# Mutating a minibinder against a bacterial stress-induced morphogen

The target is a stress-induced morphogen from bacteria.

Target sequence: MSIQQRMRSLLEAEFSPVALDLINESHMHSVPDGSESHFKLVLVSDLFTGLPKVKRHQLVYKVLAELLAGPVHALAMHLYTKEEWGDASTPDSPQCMGGSKSS

Starting binder sequence: NLEEEKYVAELRMMLKFMFNYYTDSVEKLPLSKEQLEESWREIEDFKEEFKKFLKEEGISEKNYKELVEEFDKQRKSLKKLVEYKKRLKQ

Structure prediction before any mutation:
Amino acid sequence: MSIQQRMRSLLEAEFSPVALDLINESHMHSVPDGSESHFKLVLVSDLFTGLPKVKRHQLVYKVLAELLAGPVHALAMHLYTKEEWGDASTPDSPQCMGGSKSS
Amino acid sequence: NLEEEKYVAELRMMLKFMFNYYTDSVEKLPLSKEQLEESWREIEDFKEEFKKFLKEEGISEKNYKELVEEFDKQRKSLKKLVEYKKRLKQ
């Protein structure tokens, strides 16, 4: 299983997400084909309710830590509750920052 | 103590992956001025949340100062790169 598939499985098991978008962005950088070095994560889970942004980041990092010890070099995380994600004011996302829910 | 040091090490690694993402993006990708500004804004917003978080966690003063200094060093390096790239778009 790829690192991406393993990360997705852990995130689904640990956070019961309403939405999960995990993108391998390695091809955007000067790295070999098939590399798993750069990721962008959008994760929507009510387990984040009441948690400040940095605590959410720390929890996700802790779940992924063993997988990130390999070839992964870069990870951006955008972490929301269902209520935050459902807000009509969700902004357009630049390539490296947002989720796919925007309209 | 040992539990705090493990926790601090986790925070350092988390920051490393985050800064690697934004630094590689700003350095290597053809970002617009707006995307460069947004990358910088994300880091500024995270910095304020990070400092507040560390104070609420009750981290020792020594570790607090070291983590904040480390964050600021990387933040300043990224700012210089963002400003350089923005000037190239003039």
């Amino acid at each position: 299983m790829s690192i991406q598939q393993r990360m997705r499985s852990l995130l689904e098991a640990e956070f019961s997400p309403v939405a999960l978008d995990l993108i391998n962005e390695s091809h955007m950088h000067s790295v070999p084909d098939g590399s798993e070095s750069h990721f962008k994560l959008v994760l929507v889970s009510d387990l984040f309710t009441g948690l400040p942004k940095v605590k959410r980041h720390q929890l996700v990092y802790k779940v992924l830590a063993e997988l990130l010890a390999g070839p992964v070099h870069a990870l951006a995380m955008h972490l929301y509750t269902k209520e935050e994600w459902g807000d009509a004011s969700t902004p357009d996302s630049p390539q490296c920052m947002g989720g796919s829910k925007s309209s | 103590n040992l539990e705090e040091e493990k926790y601090v090490a986790e925070l350092r690694m988390m920051l490393k992956f985050m800064f690697n993402y934004y630094t590689d993006s700003v350095e290597k990708l053809p970002l617009s001025k707006e995307q460069l500004e947004e990358s910088w804004r994300e880091i500024e917003d995270f910095k304020e949340e990070f400092k507040k978080f560390l104070k609420e966690e009750g981290i020792s003063e020594k570790n607090y100062k070291e983590l904040v200094e480390e964050f600021d060093k990387q933040r300043k390096s990224l700012k210089k790169l963002v400003e350089y790239k923005k000037r190239l778009k003039q």

Nothing here has been tested at the bench: structures and effects on binding alike are model predictions.

## E10W, F46A and F53I

In the binder's first helix, E10 hydrogen-bonds to target Q58. In its second, F46 and F53 rest against the target helix spanning K53 to H57. What happens when all three change?

Prediction: The calculation strongly disfavors this candidate and finds no reliable binding position. Shrinking two aromatic side chains may remove important packing, though the bulky tryptophan could also contribute.

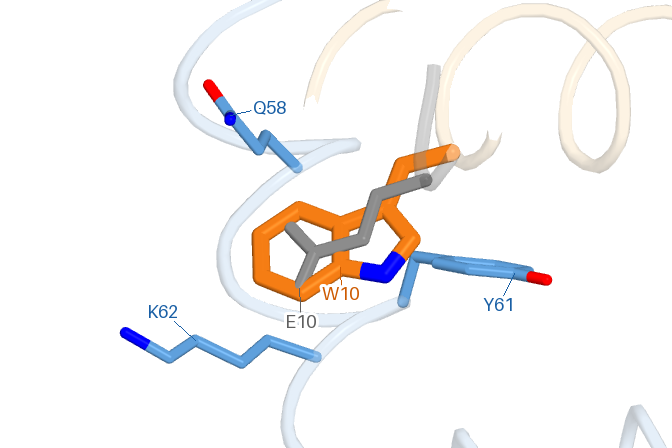
E10W near target Q58, Y61 and K62, with the old side chain gray, the new one orange and the target's residues blue. Each close-up shows one of several predicted models, with close polar atoms joined by dashes; the text goes by what most predictions agree on, which may be fewer bonds.

## S25T, S39N and E42Y

Binder S25 grazes target H29, while S39 and E42 brush target M97. Does enlarging these peripheral residues matter?

Prediction: Expected binding is about the same, so the baseline stays. N39 packs against target M97, and Y42 hydrogen-bonds to target H57 and the M77 backbone. Extra contacts need not bring a net gain.

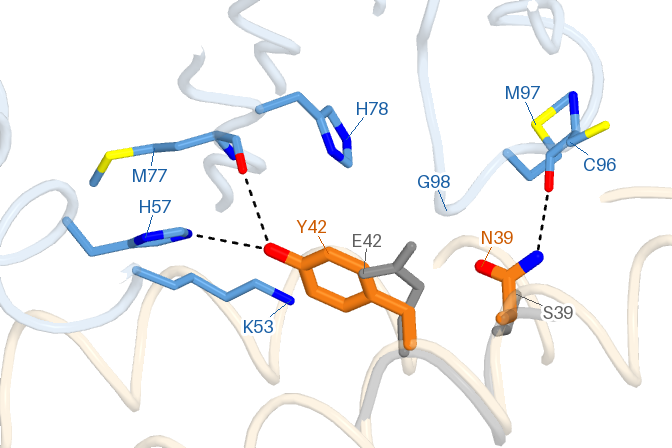
E42Y and S39N near target H57, M77 and M97.

## L29W, S39A and E42D

L29, in a binder loop, leans on target M28 and H29. How does tryptophan fare there, with shorter side chains at 39 and 42 beside target M97?

Prediction: A much weaker binder is expected. W29 keeps both neighbors and adds target E25, A39 loses touch, and D42 skims target K53. These contacts don't explain so large a drop.

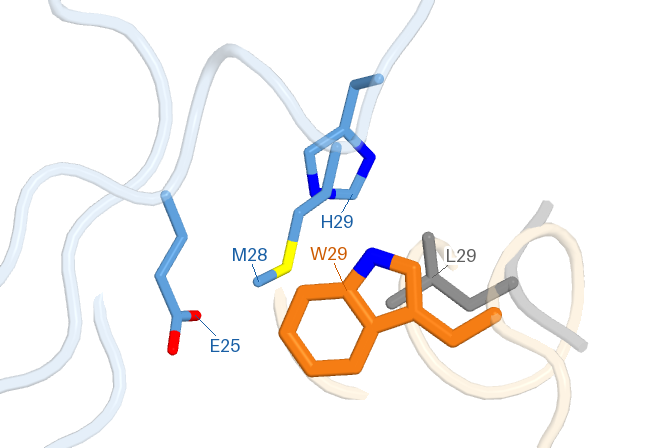
L29W near target E25, M28 and H29.

## D24Y, L29E and E38L

Binder D24 hydrogen-bonds to target H38 and H73, L29 contacts target M28 and H29, and E38 lies against target M97. Can the charges be rearranged?

Prediction: This set is heavily disfavored by the calculation. Y24 packs against target H29 and H38 without the hydrogen bonds, L38 disengages, and E29 approaches target E25, probably causing repulsion. Binder N20 also loses a hydrogen bond to target H73, and binder F17 its backbone bond to target L75.

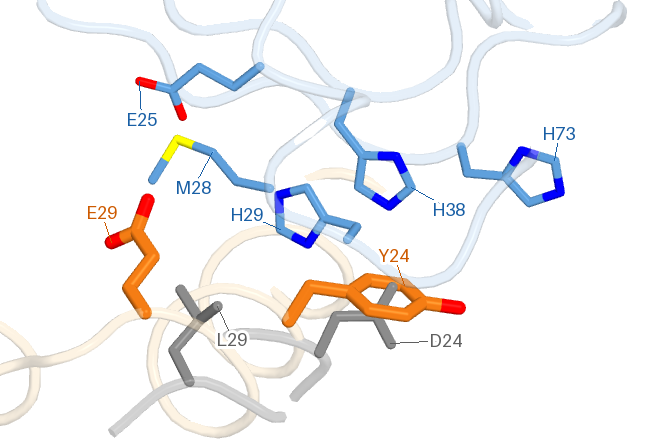
D24Y and L29E near target E25, H29, H38 and H73.

## N20E, Y21V and E49L

Binder N20 hydrogen-bonds to target H73. Y21 bonds to target E25 and covers the A74–A76 strand, while E49 scarcely reaches target V54. What do an acid and two aliphatic residues do here?

Prediction: Expected binding falls sharply, with no dependable pose. Valine lacks tyrosine's reach and hydroxyl, and glutamate cannot donate hydrogen bonds as asparagine does. Either could be responsible.

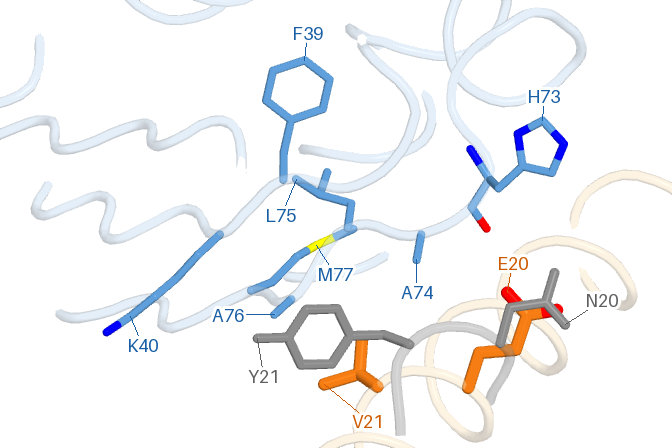
Y21V and N20E near target H73, A74, L75 and A76.

## F17M, Y21R and F50M

Binder F17 nestles among target Y61, L68 and V72–A74, Y21 covers the adjoining strand, and F50 touches target V54. Can flexible chains stand in for rings?

Prediction: The calculation disfavors them by a wide margin and cannot place the binder confidently. Rigid, flat rings may fit these surfaces better, though the three mutations can't be separated.

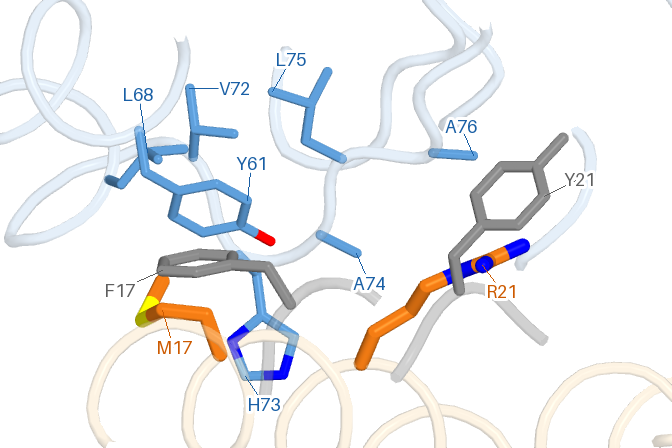
F17M and Y21R near target Y61, L68, V72 and A76.

## L29S, S39D and E42G

Binder L29 sits against target M28 and H29, with S39 and E42 at the fringe of target M97. What follows from serine, aspartate and glycine?

Prediction: This should be a far weaker binder. None of the new residues holds a contact, and the pose moves. Lost nonpolar packing at 29 and a helix loosened by glycine are plausible causes.

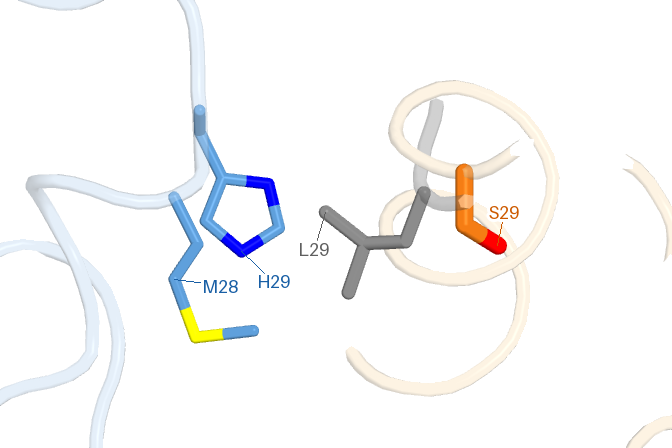
L29S near target M28 and H29.

## N20G, K28I and E42K

Binder N20 bonds to both the side chain and backbone of target H73. K28 and E42 only graze target H29 and M97, respectively. How does this trio compare?

Prediction: It is strongly disfavored by the calculation. I28 packs against target H29, but G20 and K42 make no lasting contact, and binder M13 leaves target Y61. Removing the asparagine's hydrogen bonds is a likely cost.

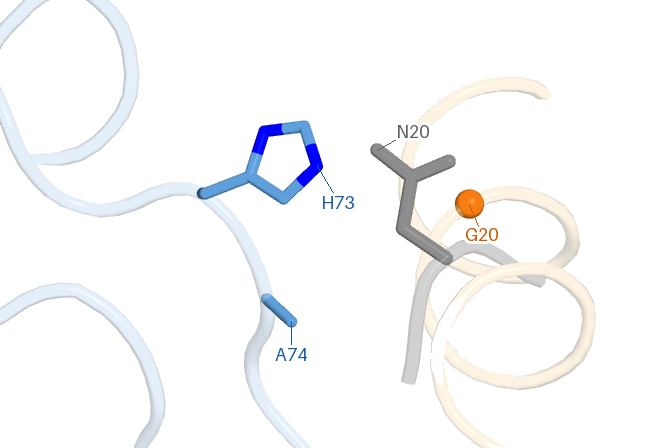
N20G near target H73 and A74.

## Y21Q, D24H and F53Y

Binder Y21 spans target E25 and A74–A76, D24 bonds to target H38 and H73, and F53 meets target V54 and K55. Will other polar groups serve?

Prediction: Much weaker binding is expected, and no convincing pose emerges. Glutamine offers hydrogen bonding without a broad ring, while H24 may be a poorer partner for histidines than an acid is.

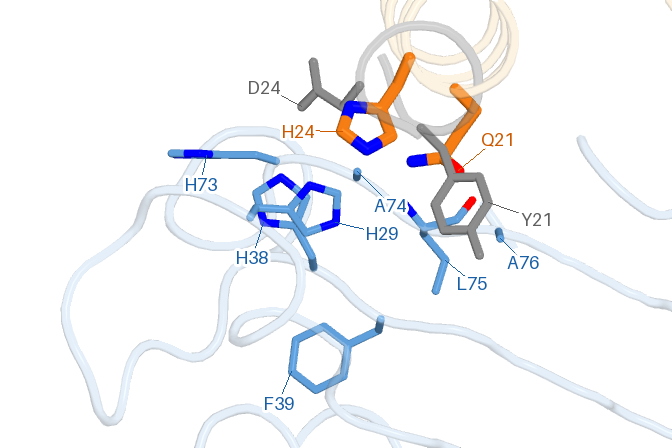
Y21Q and D24H near target H38, H73, A74 and A76.

## L2P, F19L and K28D

Binder L2 and F19 have no stable target contacts, and K28 just reaches target H29. What comes of changing the first two and reversing the third's charge?

Prediction: The calculation favors this candidate, and all three mutations enter the baseline. D28 hydrogen-bonds to target H29, plausibly because a carboxylate readily accepts a bond from histidine. P2 and L19 remain off the interface but could help through the binder's fold.

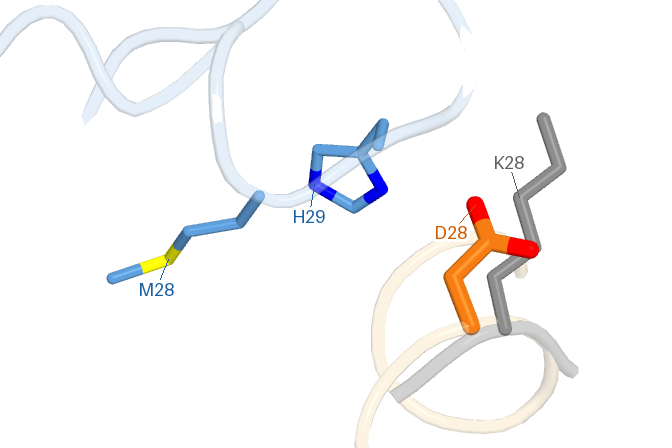
K28D near target M28 and H29.

## F17Y, D24Y and D45N

Binder F17 sits among target Y61, L68, V72 and H73. D24 bonds to target H38 and H73, and D45 brushes target K53. What do two tyrosines and an amide bring?

Prediction: A weaker binder than the new baseline is expected. Y17 adds a hydrogen bond to the target L68 backbone, and N45 loses contact. Y24 trades its hydrogen bonds for packing on target H38 and A74, while binder N20 again loses a bond to target H73. That disrupted network may outweigh the addition.

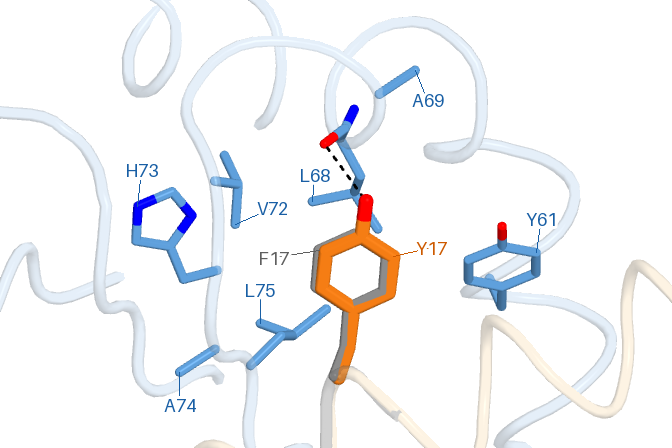
F17Y near target Y61, L68, V72 and H73.

## E10R, M14Q and Y22A

In this baseline, binder E10 skims target Y61 and K62, M14 lies across target H57, Q58 and Y61, and Y22 grazes target A76 and H78. How does this reworked first helix fare?

Prediction: It is sharply disfavored by the calculation. Q14 hydrogen-bonds to target Q58, but R10 sits against the similarly charged target K62, and A22 loses touch. Binder Y21 also slips from target F39 and K40. Repulsion and reduced nonpolar packing may both contribute.

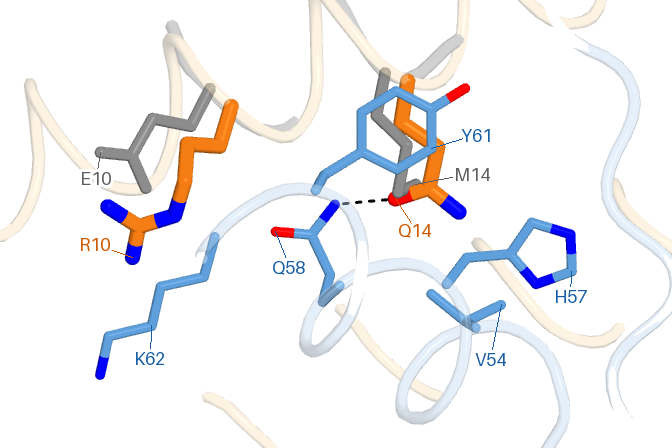
M14Q and E10R near target H57, Q58, Y61 and K62.

## Y21F, F46M and E49K

Binder Y21 bonds to target E25 and contacts F39, K40 and A74–A76. F46 lies on target K53, V54 and H57, and E49 grazes target V54. What happens without the hydroxyl, the ring and the acid, respectively?

Prediction: Binding is expected to be far weaker, with no trustworthy pose. Phenylalanine cannot bond to target E25, suggesting the hydroxyl matters. Lysine near target K53 and K55 could also hurt, as could M46.

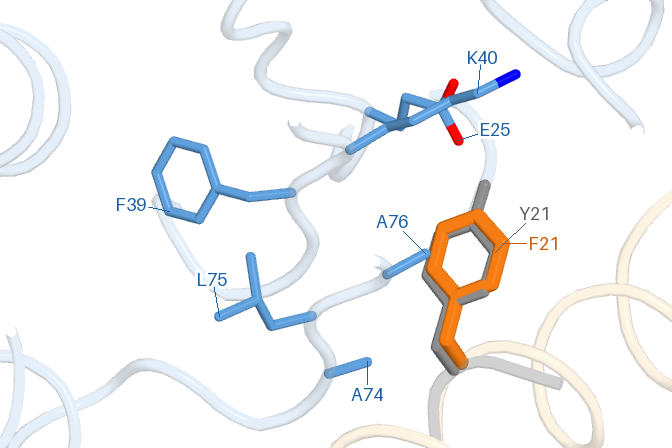
Y21F near target E25, F39, K40 and A76.

## F17Y, E38Q and F46M

Binder F17 contacts target Y61 and L68, E38 meets target M97, and F46 covers target K53, V54 and H57. How does Y17 do with these companions?

Prediction: The calculation disfavors the combination. Y17 again bonds to the target L68 backbone, but Q38 leaves target M97 and M46 leaves target V54. Thinner packing along the second helix is a possible explanation.

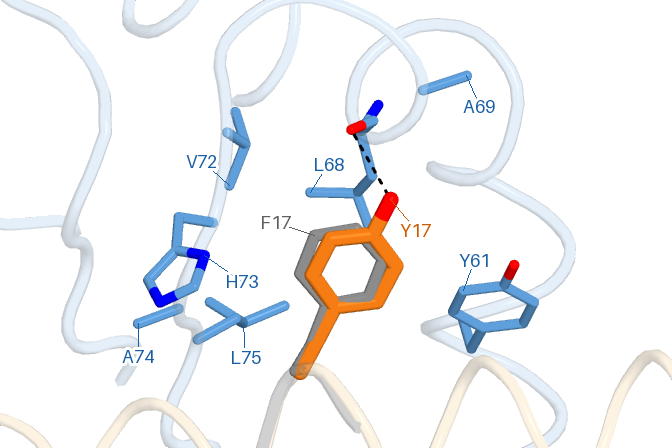
F17Y near target Y61, L68, V72 and H73.

## Y22F, E38L and F46Y

Binder Y22 brushes target A76 and H78, E38 touches target M97, and F46 rests on target K53, V54 and H57. Does removing one hydroxyl and adding another, alongside a leucine, make a difference?

Prediction: Expected binding is essentially unchanged, and the baseline stands. Y46 preserves the ring's packing and hydrogen-bonds to target H57, while F22 and L38 lose contact. The changes may offset one another, or each may matter little.

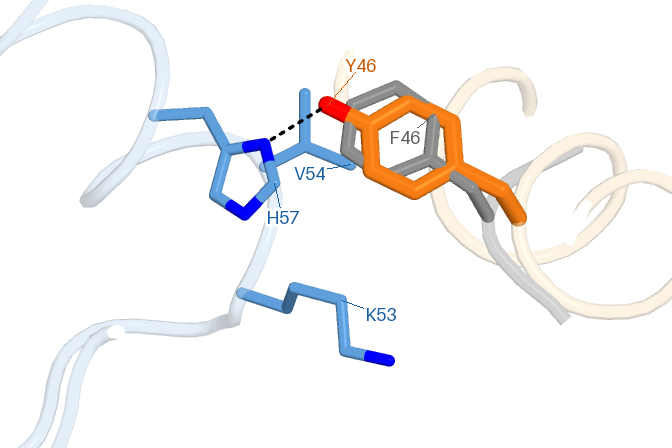
F46Y near target K53, V54 and H57.

## L11I, F17H and S25H

Binder L11 contacts target Q58, F17 occupies the site by target Y61, L68 and V72, and S25 grazes target H29. How do an isoleucine and two histidines compare?

Prediction: This is expected to be a weaker binder. H17 bonds to the target L68 and V72 backbones but no longer packs against V72. I11 disengages, and H25 makes only glancing contacts. A smaller, more polar ring may fill the site less well.

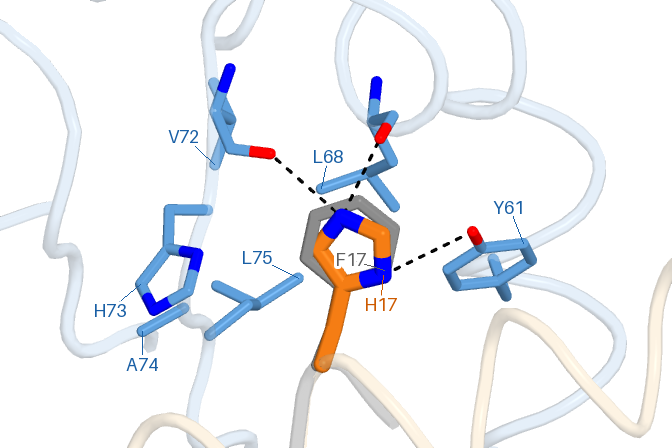
F17H near target Y61, L68 and V72.

## N20Q, Y21S and D45W

Binder N20 bonds to target H73, Y21 stretches from target E25 to the A74–A76 strand, and D45 skims target K53. What if bulk moves from position 21 to 45?

Prediction: The calculation strongly disfavors the result, and the pose shifts. S21 bonds to the target L75 backbone, W45 packs against target K53, and Q20 hardly reaches target H73. Binder F17 loses its backbone bond to target L75. The new contacts apparently cannot replace the central ones.

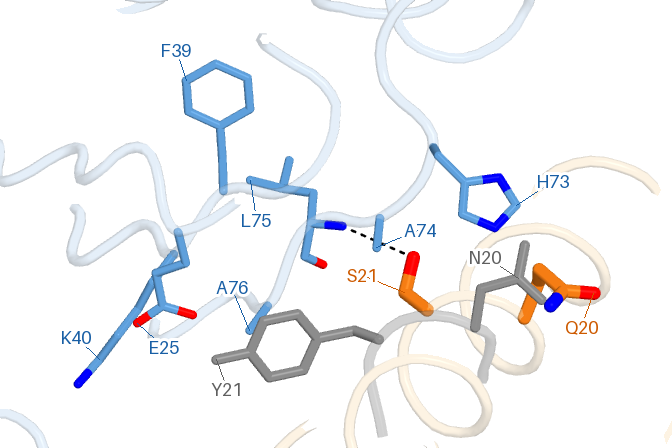
Y21S and N20Q near target E25, H73 and L75.

## F17Y, L29V and E42I

Binder F17 lies among target Y61, L68, V72 and H73, L29 touches target M28 and H29, and E42 now has no persistent contact. What does Y17 do alongside two branched, nonpolar residues?

Prediction: A stronger binder is expected, and all three mutations join the baseline. Y17 keeps its packing and adds the bond to the target L68 backbone. V29 contacts target M28, and I42 just reaches target G98. Since Y17 also appears in disfavored candidates, its companions seem to matter, and no single mutation can take the credit.

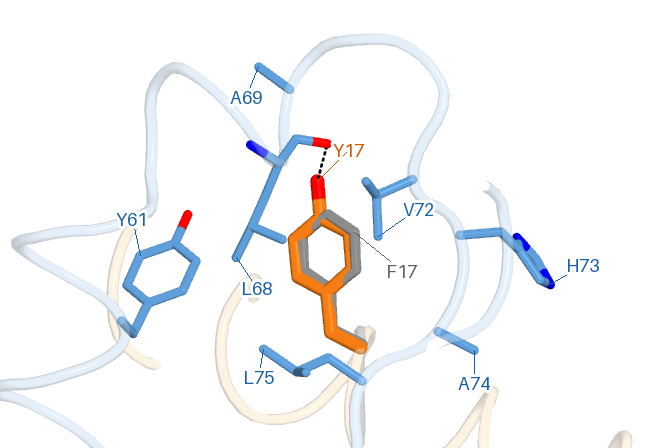
F17Y near target Y61, L68, V72 and H73.

## Y17Q, S39Y and F46D

Binder Y17 packs against target Y61, L68, V72 and H73, S39 brushes target M97, and F46 covers target K53, V54 and H57. What if two rings turn into smaller polar groups while position 39 gains one?

Prediction: The calculation heavily disfavors this candidate. Q17 hydrogen-bonds to the backbone of target L68, V72, H73 and L75, D46 forms a salt bridge with target K53, and Y39 makes no lasting contact. These polar bonds probably fail to repay the lost aromatic packing.

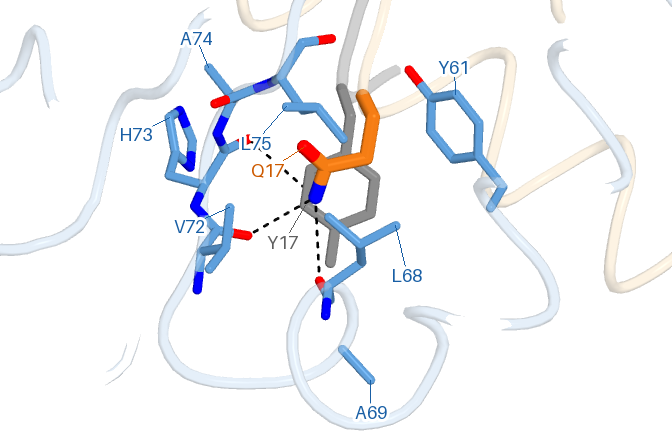
Y17Q near target Y61, L68, V72, H73 and L75.

## What this target wants from a binder

The best design carries L2P, F17Y, F19L, K28D, L29V and E42I. Its interface is modeled with confidence, and it is expected to be a much stronger binder than the start.

Final binder sequence: NPEEEKYVAELRMMLKYMLNYYTDSVEDVPLSKEQLEESWRIIEDFKEEFKKFLKEEGISEKNYKELVEEFDKQRKSLKKLVEYKKRLKQ

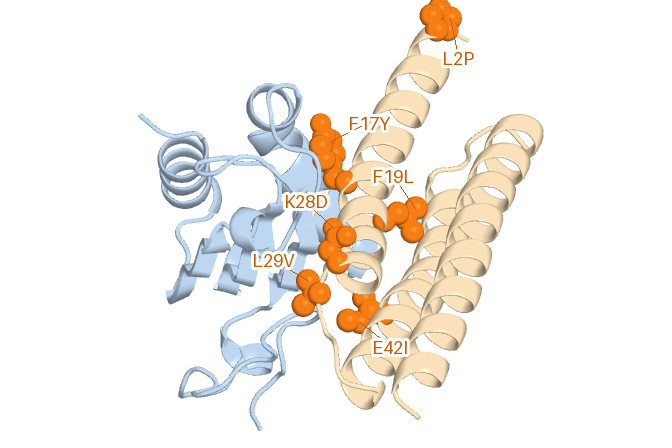
The final complex, with the target pale blue, the binder pale orange and side chains that differ from the start as orange spheres.

Because mutations come in groups, preferences at single positions are inferences. The predictions favor an aromatic core on the binder's first helix: tyrosine or phenylalanine at 17, against target Y61, L68 and V72, and tyrosine at 21, covering the target strand and bonding to E25. Every candidate replacing Y21 is strongly disfavored. Nearby, binder M13 and M14 supply nonpolar packing against target Y61.

Around that core, the predictions favor short polar side chains facing the target's histidines: N20 for H73, D24 for H38 and H73, and D28 for H29. Binder E10 pairs with target K62, and a modest aliphatic residue at 29 suits target M28. On the second helix, rings at 46, 50 and 53 cover the surface around target V54.

The calculations argue against exchanging those rings for small or flexible side chains, disturbing the histidine bonds, and placing like charges beside target E25 or K62, even when new contacts appear in return.